Q: What chemical problem does this site pose for an antibody?

A: The target, a bacterial divalent cation tolerance protein, presents hydrophobic side chains on a helix and neighbouring strands, interspersed with acidic and basic ones. A binder has to cover greasy surface while accommodating both kinds of charge. All structures and binding changes here are computational predictions, not observations.

Q: The target sequence is MLNYIVVFITTSSINEAKKIGRALVEEKLVACSNIISPIRSIYRWQGKICDDKEALIILKTKKKTV

The starting antibody is VH: EVQLVESGGGLVQPGGSLRLSCAASGFTFSDYDFNWVRQAPGKGLEWVSYIFPYFRLKYYADSVKGRFTISRDNAKNSLYLQMNSLRAEDTAVYYCARYADNVKPGEPRFHWGQGTLVTVSS VL: DIQLTQSPSSLSASVGDRVTITCQASQDNDDDVNWYQQKPGKAPKLLIYDTDKLETGVPSRFSGSGSGTDFTFTISSLQPEDIATYYCQQEGKYLRWTFGGGTKVEIK

In silico complex, binder last:
Amino acid sequence: MLNYIVVFITTSSINEAKKIGRALVEEKLVACSNIISPIRSIYRWQGKICDDKEALIILKTKKKTV
Amino acid sequence: EVQLVESGGGLVQPGGSLRLSCAASGFTFSDYDFNWVRQAPGKGLEWVSYIFPYFRLKYYADSVKGRFTISRDNAKNSLYLQMNSLRAEDTAVYYCARYADNVKPGEPRFHWGQGTLVTVSS
Amino acid sequence: DIQLTQSPSSLSASVGDRVTITCQASQDNDDDVNWYQQKPGKAPKLLIYDTDKLETGVPSRFSGSGSGTDFTFTISSLQPEDIATYYCQQEGKYLRWTFGGGTKVEIK
């Protein structure tokens, strides 16, 4: 029985997300790649609250390929 | 601070093999993709190979495909380039490079090692 | 298979001059260009990423522009420490890098 998982990758840009997502599908390492952009990345850095636009890649793959 | 230190270069005869290492420190090695870039004496920069931190996603320049193998050992914080069937045109300084698209404010995106020289000569 | 054609291959200019280097991609891959500076015996240094953005610590006299297949790197006022070879680079759509042939910049 094959175990499927969902993997989440964040990238700083939609362009980088498209490159990674496309490469993984073309190399048959994931079944599909769904990209959401923009996302808001809110985090603390050096005592300040940062709020950046990023992208999210949602990957569906077999556990063994990760 | 981010550091990348290449080693394993030297003089080798055509048809020989070498394994380059890139020791990394100052960051979480397992989170990053890496590249090898080379520069023949007096020539421009040439991309050699790429490795993604997840999956077995790797790419090679056509000039080295089938002869070179990129690999990583996350337990040792080390990147490797296994070079087989070496040719005179492989003579170059080899750099490992970390490019990070998602850096914190004020942090550089690119880090290069200082390079290691490979000389392929009879 | 992307090729980057960089022009000119070399140039000489005076301190204070505006210097322009061009980089032309063989096809439009909907991708940005990075620009690197390299001094003899040293590793390359990133100056411009994503076509027009300055890397941390890079002086504002350096700039980049362009889109599609045509990209430009500019030094607004050449300084003696800017003597170097400059390279353009793209990642392409499959995480593979291509470098331009380089432009050697000298002071006359």

How are their residues named?

A: H: marks the heavy chain and L: the light chain, each numbered sequentially. Residues without a prefix belong to the target.

Q: What comes of H:Asp101→Leu with H:Lys104→Arg?

A: Predicted binding is much stronger, and this becomes the working design. The aspartate hydrogen-bonds to Ser12 but sits near the like-charged Glu16. Leucine removes that repulsion, packs against Thr11, Glu16 and Ile20, and bonds to Ser12 backbone to backbone. Arginine keeps the lysine's contact with Tyr43 and Trp45 and adds a salt bridge to Glu54. Either replacement could be responsible.

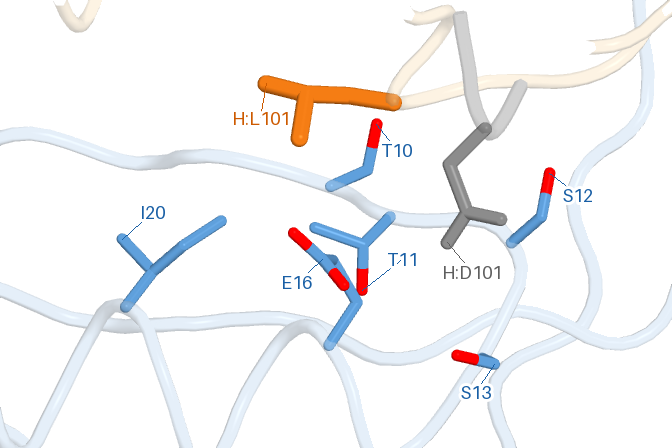
H:Asp101→Leu near Thr11, Ser12, Glu16 and Ile20, with the old side chain gray, the new one orange and target residues blue. Here and below, any dashes link polar atoms that lie close in one sampled model; the text goes by what most predictions agree on, which may be fewer bonds.

Q: And H:Phe55→Ser with H:Pro105→Asp?

A: The modelled interface deteriorates sharply, and no reliable pose emerges. The phenylalanine, in CDR-H2, covers a hydrophobic patch including Val7, Leu24, Leu29, Val30 and Leu59. The proline, in CDR-H3, rests against Trp45 and Cys50. Small polar residues probably suit these surfaces poorly.

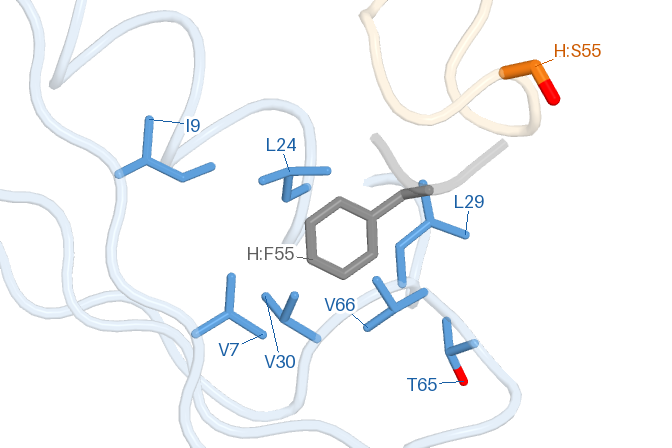
H:Phe55→Ser overlaid on the earlier design's pose, near Val7, Leu24, Leu29 and Val30.

Q: How about H:Phe52→Tyr with H:Pro105→Val?

A: Predicted binding is weaker. Tyrosine retains Ile20 but loses the phenylalanine's contact with Ile9, perhaps because its hydroxyl fits badly there. Valine touches Cys50 but gives up the proline's packing and backbone hydrogen bond with Trp45.

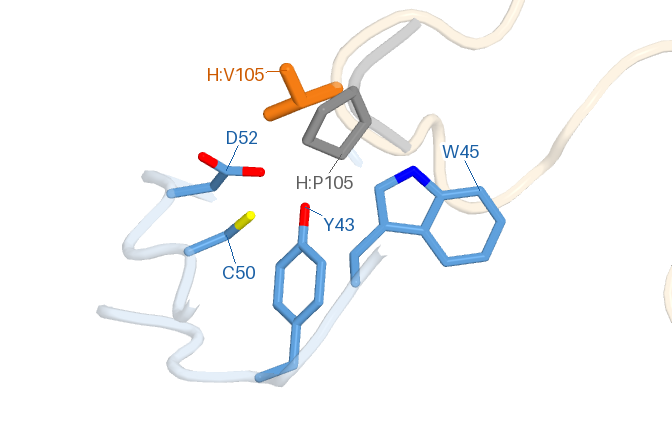
H:Pro105→Val near Tyr43, Trp45 and Cys50.

Q: What happens with H:Phe52→Thr and H:Tyr54→Asp?

A: Predicted binding is far weaker, with no dependable placement of the antibody. The original rings lie against Ile9 and Ile20 at H:52 and graze Ile9 at H:54. Shrinking both and adding a charge plausibly leaves that nonpolar surface poorly covered.

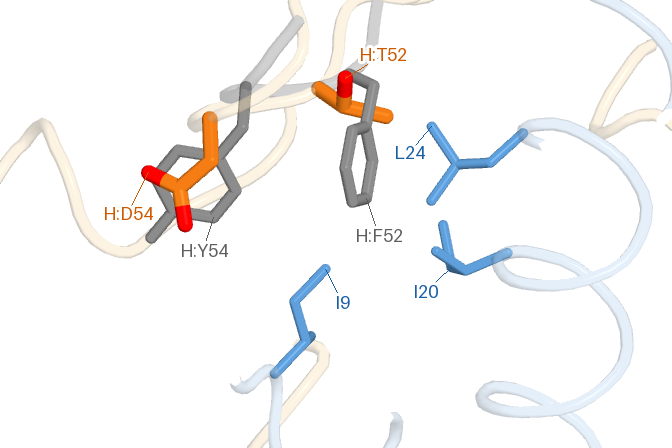
H:Phe52→Thr and H:Tyr54→Asp near Ile9, Ile20 and Leu24.

Q: Suppose the step is H:Tyr54→Met with H:Pro105→Tyr?

A: The modelled interface deteriorates. Methionine reaches Val7, Ile9 and Val66, more than the tyrosine it replaces. The new H:Tyr105 holds Trp45 but loses Cys50, and H:Asn102 loses its hydrogen bond to Glu54. Disturbing CDR-H3 may outweigh the added packing.

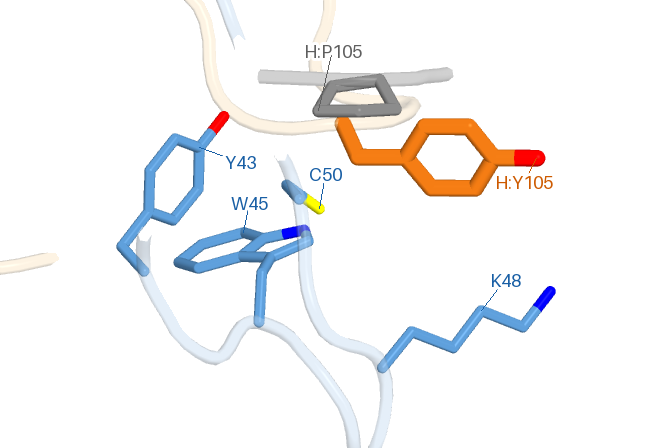
H:Pro105→Tyr near Tyr43, Trp45 and Cys50.

Q: What do H:Arg56→Pro and H:Tyr99→Lys do?

A: The modelled interface improves, and both join the working design. The arginine only skims Lys64 and Thr65, whereas proline packs against Leu29, and nearby H:Phe52 gains Leu24. Lysine turns the tyrosine's simple contact with Glu16 into a salt bridge. Both match their surroundings chemically, though their shares cannot be separated.

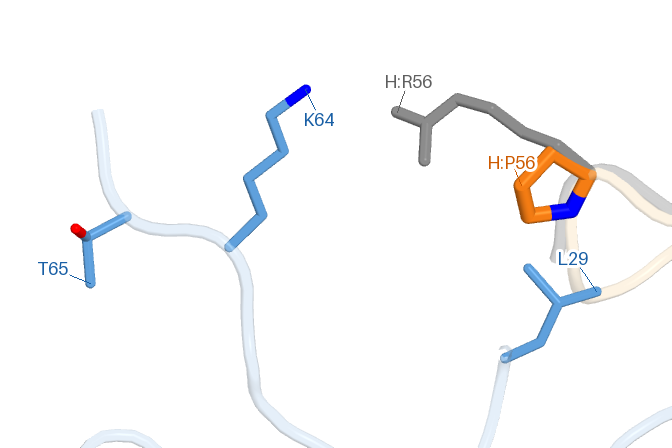
H:Arg56→Pro near Leu29, Lys64 and Thr65.

Q: And H:Asn102→Thr, L:Asp32→Pro and L:Lys93→Asp together?

A: Predicted binding is weaker. The shorter threonine loses the asparagine's hydrogen bonds to Thr10 and Glu54, and proline loses the aspartate's bond to Asn15. L:Asp93 removes a positive charge near Arg22 but only brushes Lys19. The lost bonds may cost more than that relief returns.

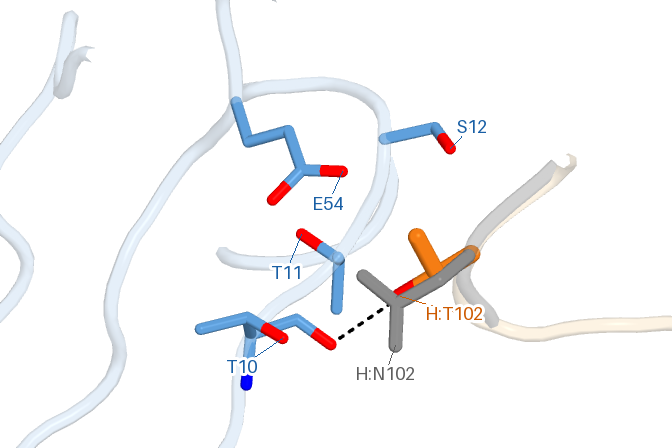
H:Asn102→Thr near Thr10, Ser12 and Glu54.

Q: What about H:Asn102→Ile with L:Tyr94→Gly?

A: Predicted binding is essentially unchanged, so the working design stays. Isoleucine trades the asparagine's hydrogen bonds for packing against Thr10, Thr11 and Glu54. Glycine abandons the tyrosine's contacts with Ala23 and Glu26. Packing can apparently substitute for polar bonds at H:102, and the tyrosine seems dispensable, unless the effects cancel.

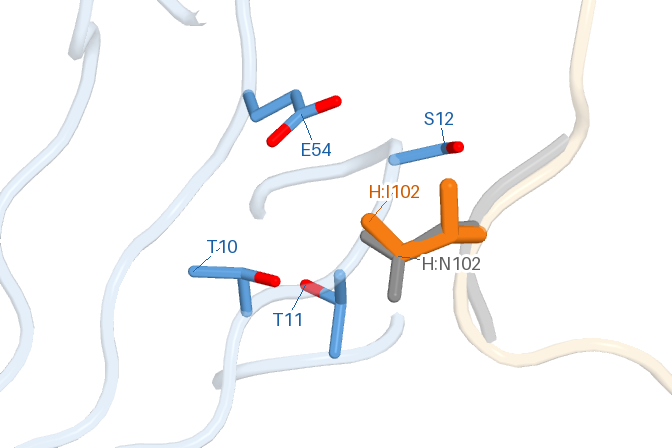
H:Asn102→Ile near Thr10, Thr11 and Glu54.

Q: How do L:Asp32→Pro, L:Gly92→Leu and L:Tyr94→Lys fare?

A: Predicted binding is stronger, and the working design takes all three. The contacts offer little explanation. Hydrogen bonds to Asn15 and Glu26 disappear, and leucine, like glycine, hardly reaches Lys19. L:Glu91 exchanges its salt bridge to Lys19 for a backbone hydrogen bond, and H:Tyr59 gains Ala23. The new lysine only grazes Glu26 and Glu27, though its charge may suit them.

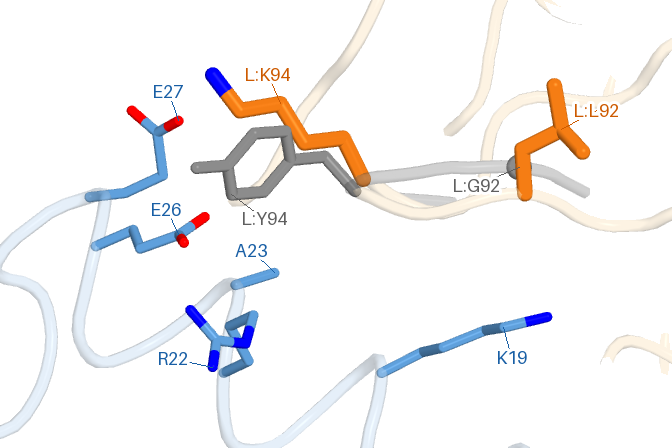
L:Tyr94→Lys and L:Gly92→Leu near Lys19, Glu26 and Glu27.

Q: What follows from L:Asp50→Arg with L:Leu95→Gln?

A: The modelled interface deteriorates. Arginine reaches Ser13, where the aspartate has no lasting contact. Glutamine, however, largely gives up the leucine's packing against Lys19 and Ile20. Lysine's hydrocarbon stem and isoleucine form a nonpolar surface that an amide probably serves less well.

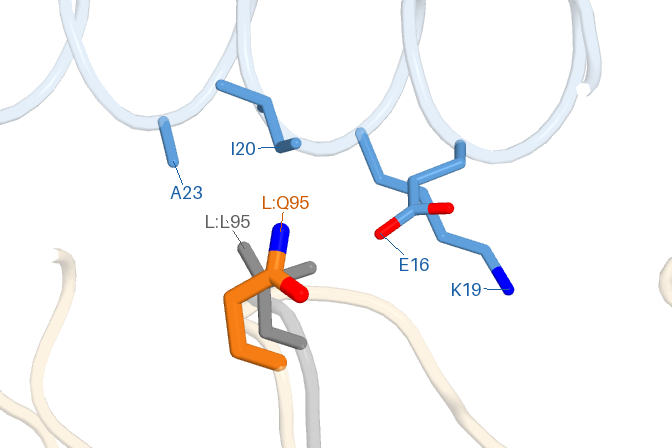
L:Leu95→Gln near Lys19, Ile20 and Ala23.

Q: And H:Tyr59→Phe with H:Val103→Ala?

A: Predicted binding holds about level, and neither is kept. Phenylalanine loses the hydrogen bond to Glu27 but still packs against it and Ala23. Alanine loses the valine's packing on Ser12 but preserves the backbone bond. The ring and the backbone may be what matter.

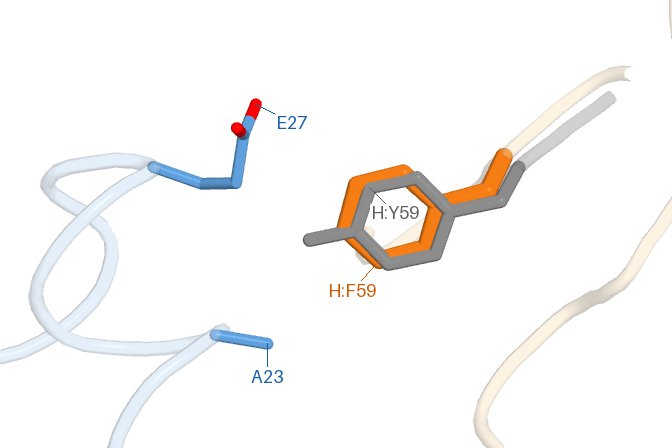
H:Tyr59→Phe near Ala23 and Glu27.

Q: What if H:Tyr59→Phe comes with L:Leu95→Asn?

A: Predicted binding is weaker. Phenylalanine behaves as before, while asparagine makes only glancing contact with Lys19 and Ile20, where leucine packs. Since the phenylalanine is tolerated in the previous step, the polar residue at L:95 is the likelier cause.

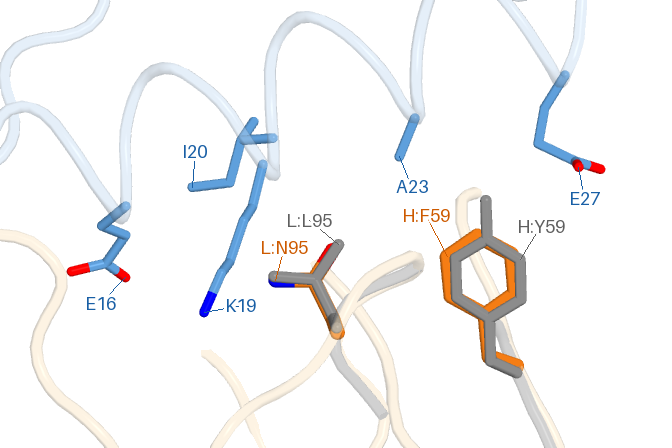
H:Tyr59→Phe and L:Leu95→Asn near Lys19, Ile20, Ala23 and Glu27.

Q: How about H:Phe55→Ile with L:Lys94→Asn?

A: The modelled interface scores about the same, and the working design stands. Isoleucine keeps Leu24 and Leu29 but no longer reaches Val7, Val30, Leu59 or Thr61. Asparagine loses the lysine's faint contact with Glu26 and Glu27. Partial coverage of the hydrophobic patch seems sufficient, and the charge at L:94 looks inessential.

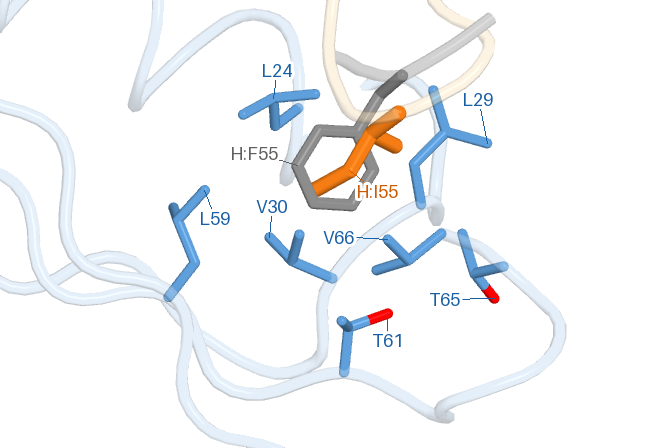
H:Phe55→Ile near Leu24, Leu29, Val30 and Leu59.

Q: What comes of H:Tyr54→Pro, H:Arg104→Lys and L:Leu95→Phe?

A: The modelled interface deteriorates greatly. Proline loses the tyrosine's packing on Ile9, and H:Phe52 loses Leu24. Lysine stays against Tyr43 and Trp45 but lacks the salt bridge to Glu54, which H:Asn102 also releases. Phenylalanine keeps Lys19 and Ile20 and adds Ala23, so the heavy-chain replacements look more suspect.

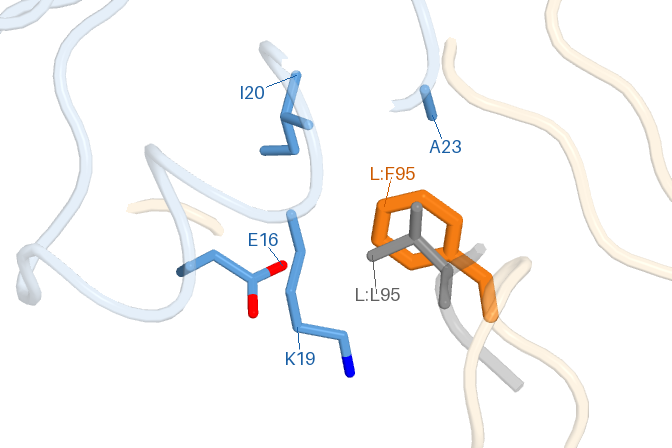
L:Leu95→Phe near Lys19, Ile20 and Ala23.

Q: And H:Phe55→Leu, H:Pro105→Tyr and L:Asp31→Glu?

A: Predicted binding hardly changes, so none is carried forward. Leucine covers just Leu24 and Leu29, as isoleucine does. Tyrosine packs against Tyr43 and Trp45 but loses Cys50 and the backbone bond to Trp45. Glutamate preserves the salt bridge to Lys19 and adds a hydrogen bond to Asn15. Gains and losses may balance.

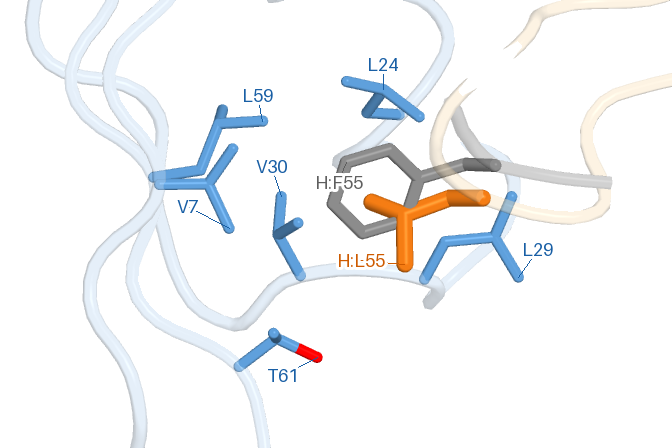
H:Phe55→Leu near Val7, Leu24, Leu29 and Leu59.

Q: What happens with H:Asp33→Asn, H:Phe55→Trp and H:Asn102→Gly?

A: Predicted binding is much weaker. H:Asn33 removes a negative charge near Glu16 but makes no steady contact. Tryptophan covers most of the patch and bonds to the Leu29 backbone, yet loses Leu24. Glycine forfeits the bonds to Thr10 and Glu54, and its neighbours lose contacts with Thr11, Ser12 and Tyr43. A looser CDR-H3 is a plausible cause, although the bulky tryptophan may contribute.

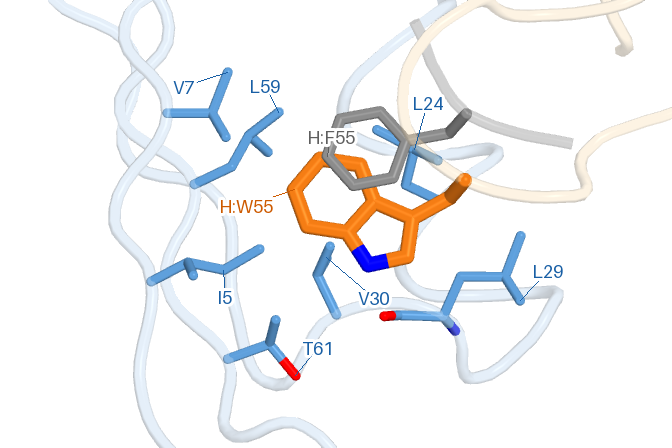
H:Phe55→Trp near Val7, Leu24, Leu29 and Val30.

Q: How do H:Phe55→Val and H:Glu107→Ile fare?

A: The modelled interface deteriorates. Valine retains only Leu29 and Thr61, missing the Leu24 contact that isoleucine and leucine preserve, so it may be too short. H:Ile107 loses the glutamate's slight touch on Trp45, while H:Arg104 also loses Trp45 and H:Pro105 loses Cys50.

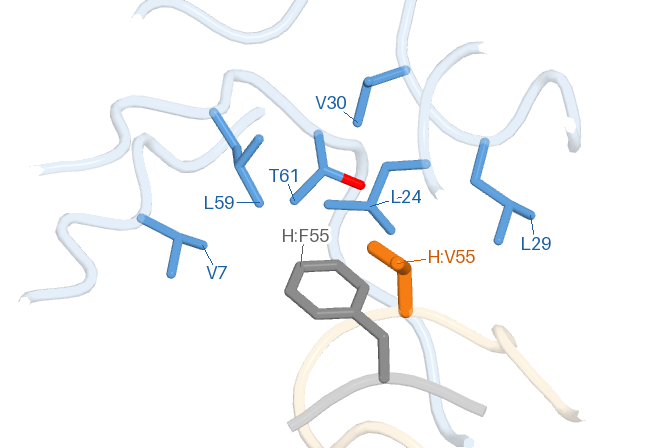
H:Phe55→Val near Leu24, Leu29 and Thr61.

Q: What about H:Leu57→Ile, H:Arg104→Ser and L:Leu95→Tyr?

A: Predicted binding is far weaker, and the complex has no trustworthy pose. H:Leu57 normally lies against Ala23, Leu24, Glu27 and Leu29, and L:Leu95 against Lys19 and Ile20. Serine is presumably too short to replace arginine at Tyr43, Trp45 and Glu54, but any of the three could be responsible.

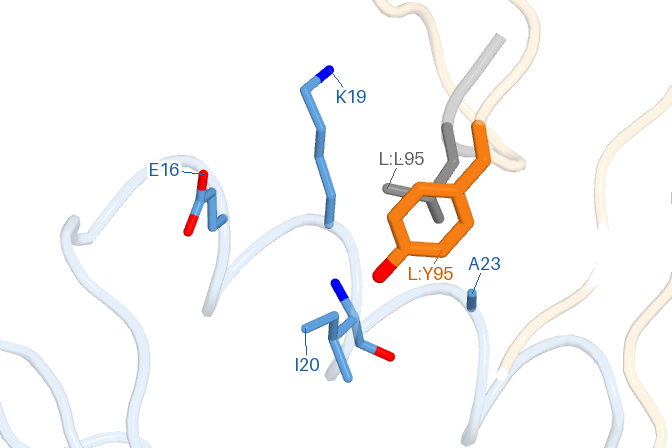
L:Leu95→Tyr near Lys19, Ile20 and Ala23.

Q: Which design comes out best overall?

A: The one carrying H:Arg56→Pro, H:Tyr99→Lys, H:Asp101→Leu, H:Lys104→Arg, L:Asp32→Pro, L:Gly92→Leu and L:Tyr94→Lys. Its predicted binding is much stronger than the starting antibody's, and its interface is modelled with confidence.

Its sequence is VH: EVQLVESGGGLVQPGGSLRLSCAASGFTFSDYDFNWVRQAPGKGLEWVSYIFPYFPLKYYADSVKGRFTISRDNAKNSLYLQMNSLRAEDTAVYYCARKALNVRPGEPRFHWGQGTLVTVSS VL: DIQLTQSPSSLSASVGDRVTITCQASQDNDDPVNWYQQKPGKAPKLLIYDTDKLETGVPSRFSGSGSGTDFTFTISSLQPEDIATYYCQQELKKLRWTFGGGTKVEIK

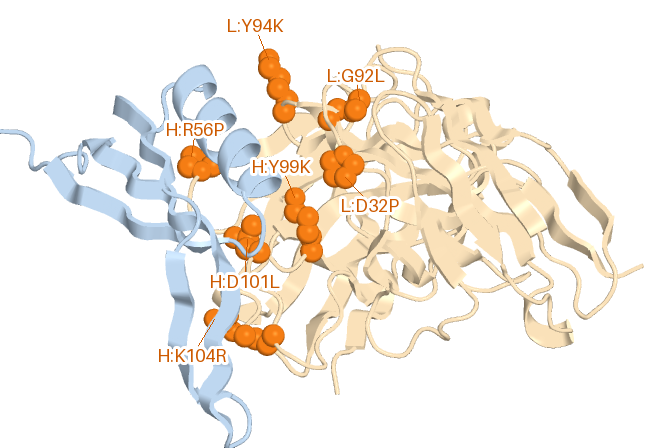
The whole final complex, with the target pale blue, the binder pale orange and side chains that differ from the start as orange spheres.

Q: What does this target want from a binder?

A: The predictions favor hydrophobic cover from CDR-H2: aromatic rings at H:52 and H:54 over Ile9, with proline at H:56 and leucine at H:57 beside Leu29. H:55 suits phenylalanine, isoleucine or leucine, which all reach Leu24 and Leu29. H:59 suits a ring, with or without a hydroxyl, and L:95 a leucine against Lys19 and Ile20.

In CDR-H3 they favor lysine at H:99 facing Glu16, leucine in place of aspartate at H:101, and arginine at H:104 between Tyr43, Trp45 and Glu54. H:102 appears to need a side chain that bonds or packs at Thr10 and Glu54, and proline at H:105 fits Trp45 and Cys50. An acid at L:31 pairs with Lys19, while L:94 is permissive.

They disfavor small or polar residues on the hydrophobic patch, amides at L:95, glycine at H:102 and shortening H:104. Because every step combines replacements, each single-position preference remains an inference.